Designing a nanobody against ribosomal protein bL17

The target was large ribosomal subunit protein bL17 from unclassified Elusimicrobiota: MKNVKNRKIGRETQHRFSTLRSLSTALIENESIKTTLPKAKELVKYASKIITKAKKGGLANRRLVLRDIKSSLAISKLFGPLSERFKDRPGGYTRIYKLGRRVSDGSEMAIVKLVE

The starting nanobody was: QVQLVESGGGLVQAGGSLRLSCAASGRTVSNFDMGWFRQAPGKEREIVGAIESSRRIAYYADSVRGRVTISRDYAQNTVYLQMNSLKPEDTAVYYCAALEDKVSGGPRESPVKIYWGQGTQVTVSS

Structure prediction before any mutation:
């Protein structure tokens, strides 16, 4: 990747995921998050694995999820209402909605939302 | 905070056209990315198209590309979905959605809040 127009890579890396973990936390807490399309596609896969582990329950799965999700609010939501919401759904816990390109940097944007 | 009311749905013959309206109140549509979604019986809600608040850039789903146009009327605080060359498979309840960033002025990744309208039925007969 060329970085000619990204001379503030250090700052963007701090805000960019760098952290699928942070995006997953925000998605779980808010149920919808705006991000770039490439990150949205990665987030869908990552969050699906976390939600599937949370549905299994138990101490072992709680420990596994805690490796990735540190927010107590998100953990509580994962093992409570989200597990109940998705208990009969075998997968597909998220949807992507494309939003087009962002004016400031041309990034293709998308929303990732937890399904009902 | 923002309330959305869709209108303009109805029964239309295949090949016909229909314009849906989404009237917003409480806040101006210019503060949101606006989208149209639809849900046919027994199917999940799917995007039809969206327009970004800051750029007027529109996205359209492949199933409707070339047949729909999203536009805004700031004076009426309303968003429109013009649908042409309608097909029976376009039969669905159509929903307007407003998306608000929860982190104003933040990075390109941010939580958003979605406000939904009640929906308007579009039925396309063959």
């Amino acid at each position: 990747m060329k970085n000619v127009k990204n001379r503030k890579i250090g700052r963007e890396t701090q805000h960019r995921f760098s952290t699928l973990r942070s995006l997953s936390t925000a998605l779980i807490e808010n149920e919808s998050i705006k991000t770039t399309l490439p990150k949205a596609k990665e987030l869908v896969k990552y969050a699906s694995k976390i939600i599937t582990k949370a549905k299994k329950g138990g101490l072992a799965n709680r420990r596994l999820v805690l490796r990735d999700i540190k927010s107590s609010l998100a953990i509580s939501k994962l093992f409570g209402p989200l597990s109940e919401r998705f208990k009969d759904r075998p997968g597909g816990y998220t949807r992507i909605y494309k939003l087009g390109r962002r004016v400031s940097d041309g990034s293709e944007m998308a929303i990732v939302k937890l399904v009902e | 905070q923002v309330q959305l009311v869709e209108s303009g749905g109805g029964l239309v013959q295949a090949g016909g056209s229909l314009r849906l309206s989404c009237a917003a109140s409480g806040r101006t549509v210019s503060n949101f990315d606006m989208g149209w979604f639809r849900q046919a019986p027994g199917k999940e809600r799917e995007i039809v198209g969206a327009i970004e608040s800051s750029r007027r850039i529109a996205y359209y789903a492949d199933s409707v590309r070339g047949r729909v146009t999203i536009s805004r009327d700031y004076a009426q605080n309303t968003v429109y979905l013009q649908m042409n060359s309608l097909k029976p498979e376009d039969t669905a309840v159509y929903y307007c959605a407003a998306l608000e960033d929860k982190v104003s002025g933040g990075p390109r990744e941010s939580p958003v809040k979605i406000y939904w309208g009640q929906g308007t039925q579009v039925t396309v007969s063959s």

Both chains are numbered sequentially, without an antibody numbering scheme. The site centred on the target's S32–T36 strand, with L23, N30, K39 and I111 nearby. The binder's CDR3 lay along this strand, its S110 and V112 making backbone hydrogen bonds to the target's K34 and S32. All structures and binding outcomes here are computed predictions, with no affinity measurements behind them. Mutations are always in the binder, and each variant was compared with the working design, the best so far.

The first variant, L99→M with R108→N, was a poorer predicted binder. M99 touched the target's I111 as leucine had. N108 replaced a like-charge approach to the target's R102 with a hydrogen bond, but the pose shifted and the binder's E109 lost its salt bridge to K39, which may have outweighed that gain.

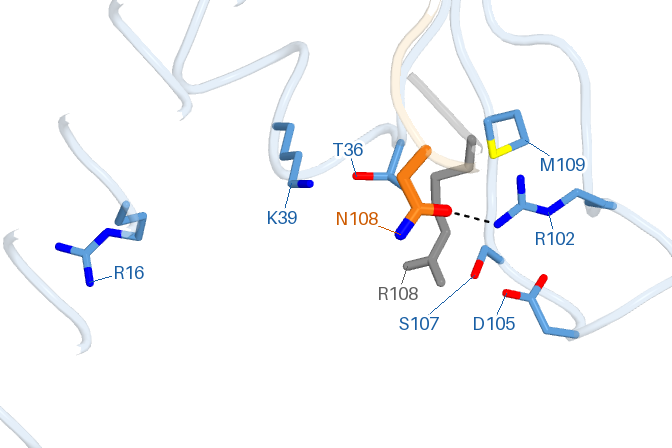
R108→N near the target's T36, K39 and R102, with the old side chain gray, the new one orange and target residues blue. Dashes in these pictures mark polar contacts in a single prediction; the text follows the consensus of the predictions, so the two can differ.

With I57→Y and I114→V, predicted affinity decreased. I57, in CDR2, had no steady contact, and I114 only grazed the target's S32 and K113. The variant could not be placed reliably, and those sparse contacts do not explain why.

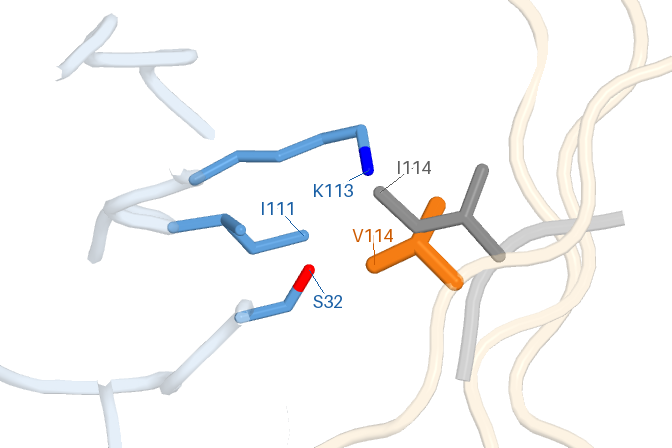
I114→V beside the target's S32, I111 and K113.

E109→G with I114→T made predicted binding much weaker, leaving no dependable pose. E109 had rested against the target's L23, hydrogen-bonded to T35 and formed a salt bridge with K39. Glycine can supply none of these side-chain interactions, a likely cause, although T114 may have contributed.

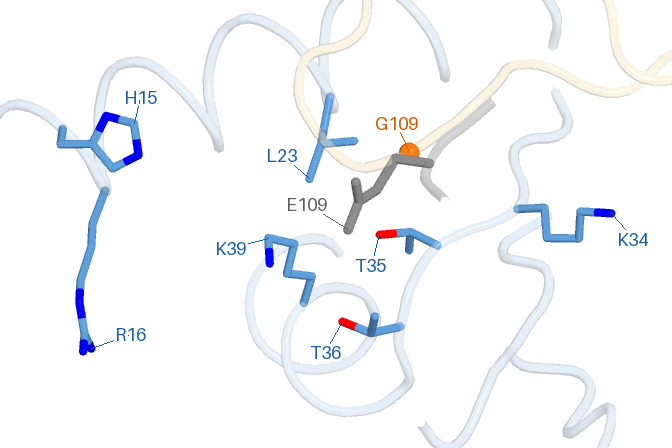
E109→G among the target's L23, T35 and K39.

Predicted affinity also decreased with I57→M and R108→S. M57 reached the target's V103, and S108 hydrogen-bonded to the target's R102. Relieving charge repulsion looks helpful, so these contacts leave the decline unexplained.

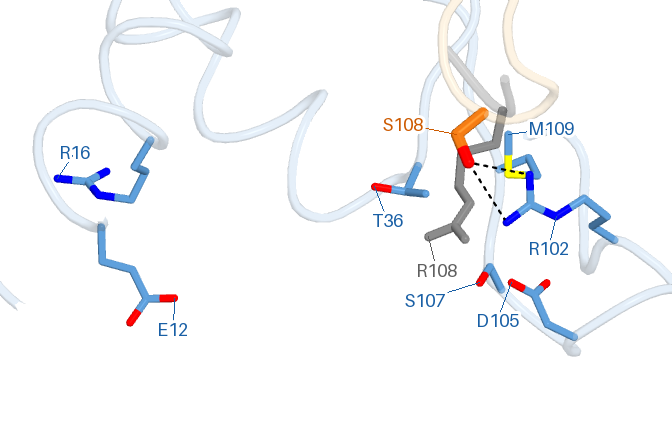
R108→S near the target's T36, R102 and D105.

P111→T with V112→H gave a far poorer predicted binder whose placement was uncertain. P111 had leaned on the target's N30, while V112 nestled against S32, I33 and I111. Losing proline's rigidity or crowding valine's niche with a polar ring could each have disrupted the strand pairing.

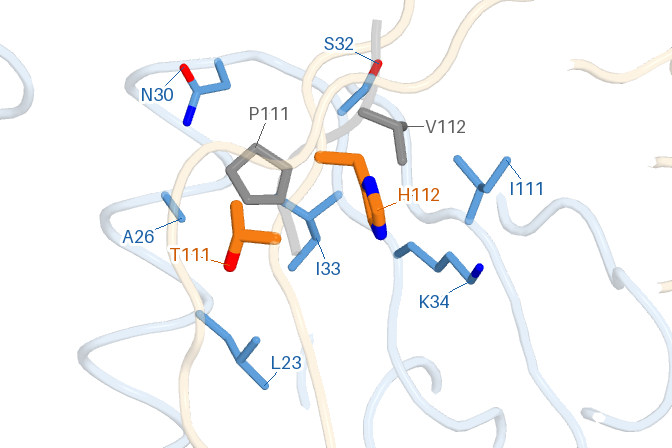
P111→T and V112→H beside the target's N30, S32, I33 and I111.

I57→S and Y59→E left predicted binding essentially unchanged. Neither CDR2 position had held a steady contact. Afterwards E59 touched the target's G100 and the binder's D33 formed a salt bridge with K34, without evident benefit. The working design remained the starting sequence.

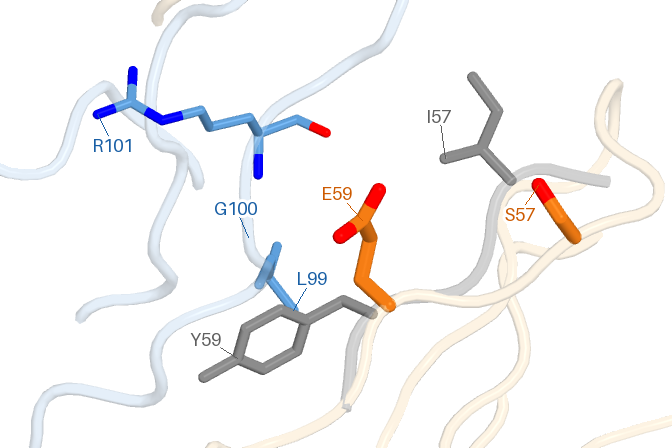
I57→S and Y59→E near the target's L99, G100 and R101, with the old binder laid onto the new pose.

For I57→L with S110→D, predicted affinity decreased sharply, and no trustworthy pose emerged. I57 had made no lasting contact, whereas S110 had paired with the backbone of the target's K34. Aspartate might seem suited to a neighbouring lysine, but it favors strands poorly and may have disturbed that pairing.

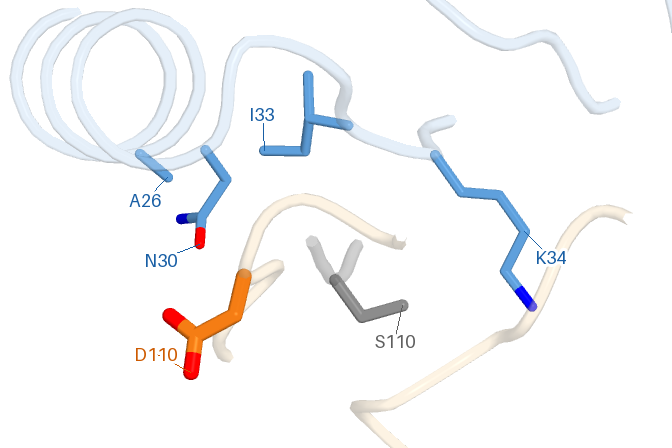
S110→D near the target's I33 and K34, with the variant laid onto the earlier design's pose.

K102→R with R108→D produced weaker predicted binding. The binder's position 102 lost its hydrogen bond to the target's N30. D108 formed salt bridges with the target's K39 and R102, but the binder's E109 lost its own bridge to K39. The new acid may have merely competed with an existing one.

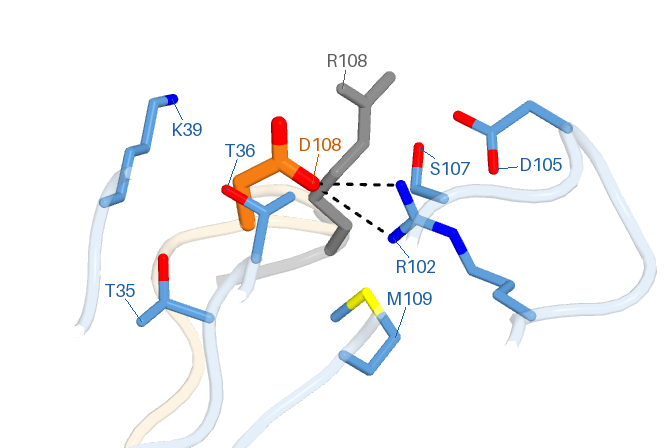
R108→D among the target's T35, T36, K39 and R102.

The variant carrying S110→L and P111→T was a much poorer predicted binder. The backbone bond to the target's K34 and the contact with N30 gave way to an unresolved pose. P111→T had now appeared in two large declines, casting suspicion on it without isolating it.

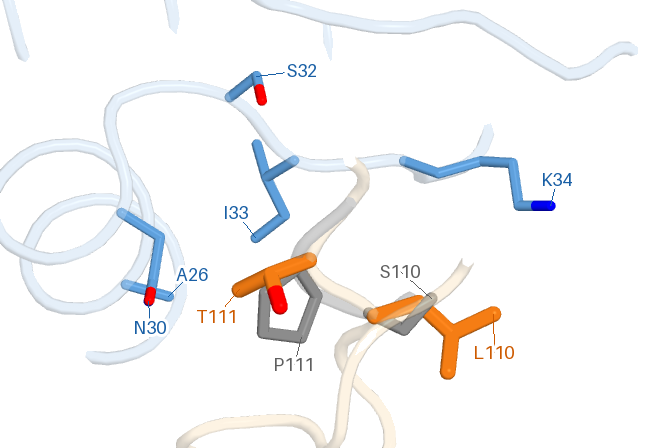
S110→L and P111→T beside the target's N30, I33 and K34.

With R108→S and E109→D, predicted affinity decreased. S108 made a backbone bond to the target's T35 but gave up contact with the target's R102. D109 kept the L23 contact, T35 hydrogen bond and K39 salt bridge, though it no longer lay against T35. A shorter acid may fit less snugly, but the other S108 variant had also declined.

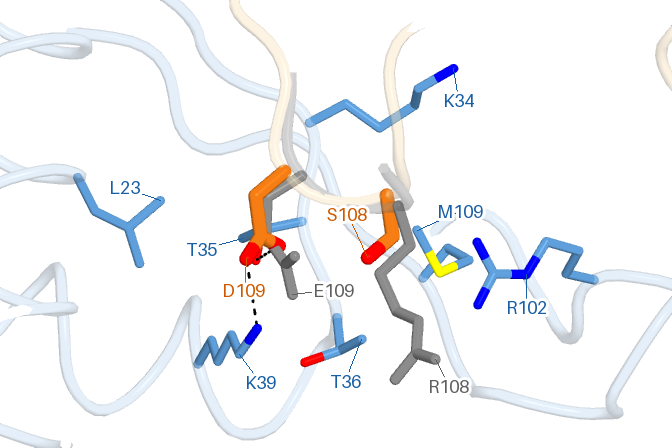
R108→S and E109→D near the target's L23, T35, K39 and R102.

R56→G with S104→Y gave stronger predicted binding. Position 56 had no steady contact before or after. S104 had none either, but Y104 lay against the target's L99 and hydrogen-bonded to its backbone, and the binder's R108 gained contact with M109. Tyrosine's ring and hydroxyl suit a hydrophobic residue with accessible backbone, making it the likelier contributor. Both mutations entered the working design.

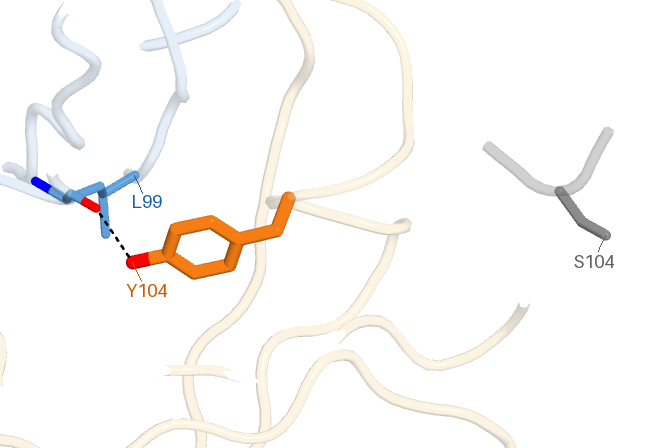
S104→Y beside the target's L99, with the old binder laid onto the new pose.

Y59→V with S110→W was a better predicted binder again. V59 gave up the contact Y59 had by then made with the target's V103. W110 kept the backbone bond to K34 and added side-chain contact, plausibly laying its ring along the lysine's hydrocarbon stem. The binder's V112 gained another hydrogen bond to S32, and its framework E44 met I96 and K98. Both mutations were carried forward.

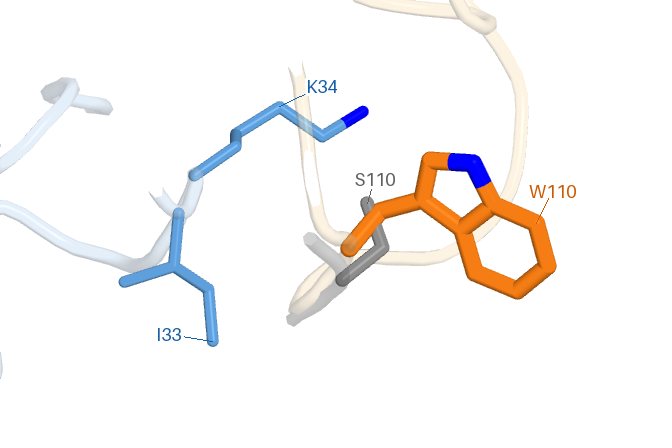
S110→W beside the target's I33 and K34.

Against this working design, I57→R with P111→V made predicted binding far weaker. R57 only brushed the target's G100, R101 and V103. V111 still touched N30, yet the pose moved and the binder's E44 left I96 and K98. Proline may therefore matter more for loop shape than for contact.

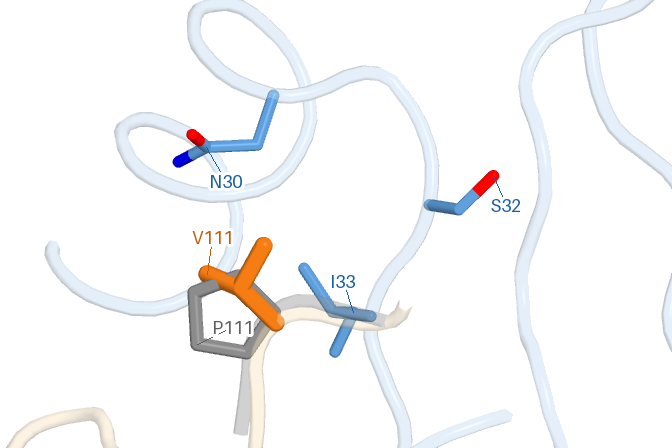
P111→V beside the target's N30, S32 and I33.

Predicted affinity decreased greatly with R108→D and E109→H. R108 had touched the target's T36 and M109 and formed a salt bridge with D105. D108 paired with K39 instead, while H109 touched S22 and L23 without glutamate's bonds to T35 and K39. The pose shifted, suggesting that an acid one position earlier could not stand in for E109.

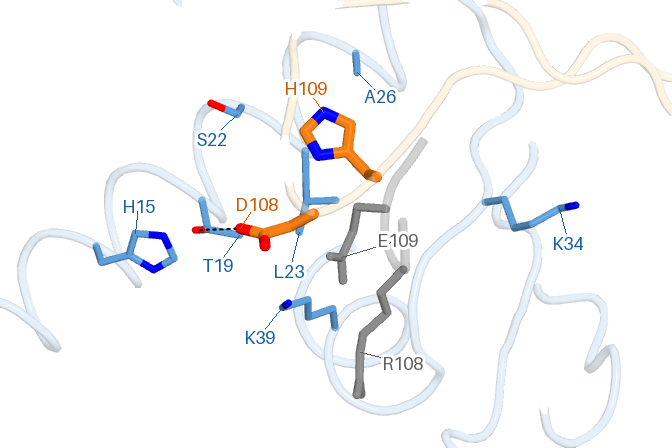
R108→D and E109→H near the target's T19, S22, L23 and K39, with the old binder laid onto the new pose.

G106→W with P111→I yielded a far poorer predicted binder. G106 had skimmed the target's K34 and R102, and W106 only grazed H15. I111 retained the N30 contact, but the binder moved and its E44 again lost I96 and K98. Replacing glycine or proline could each have reshaped the loop.

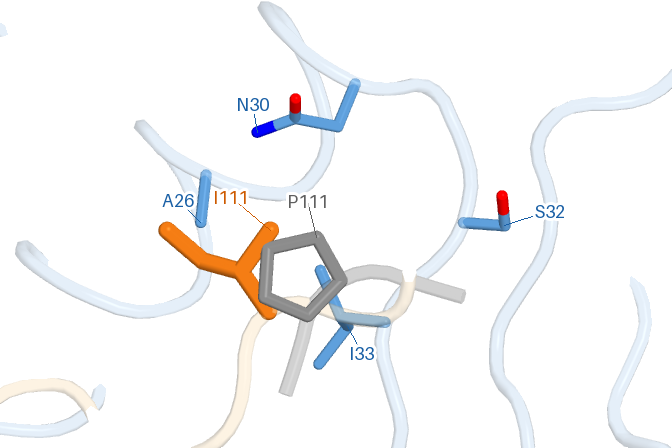
P111→I near the target's A26, N30, S32 and I33.

The best design overall carried R56→G, Y59→V, S104→Y and S110→W. It was a far better predicted binder than the start, although its interface was modelled with only moderate confidence.

Its sequence was: QVQLVESGGGLVQAGGSLRLSCAASGRTVSNFDMGWFRQAPGKEREIVGAIESSRGIAVYADSVRGRVTISRDYAQNTVYLQMNSLKPEDTAVYYCAALEDKVYGGPREWPVKIYWGQGTQVTVSS

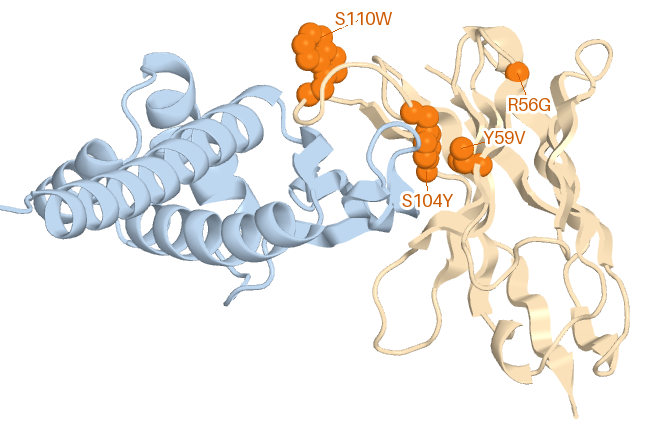
The final complex, with the target pale blue, the binder pale orange and side chains differing from the start as orange spheres.

For this target, the predictions favor a CDR3 that pairs with the backbone of S32 and K34. On the binder, they favor tryptophan at 110 against K34, proline at 111 beside N30, and a compact hydrophobic valine at 112 against I33 and I111. Glutamate at 109 serves the target's T35 and K39, and tyrosine at 104 covers its L99. The framework supplies a second patch, with binder residues 44–47 along the target's I96–L99, including a salt bridge from E44 to K98, and D62 pairing with the target's R101.

The predictions argue against removing the acid at binder position 109, replacing P111 or putting aspartate at 110. They also favor keeping R108, which reaches the target's D105 despite the nearby positive charge of R102, since every variant replacing it declined. Changes at binder position 57 brought no gain. Because all mutations came in pairs, these individual preferences remain inferences.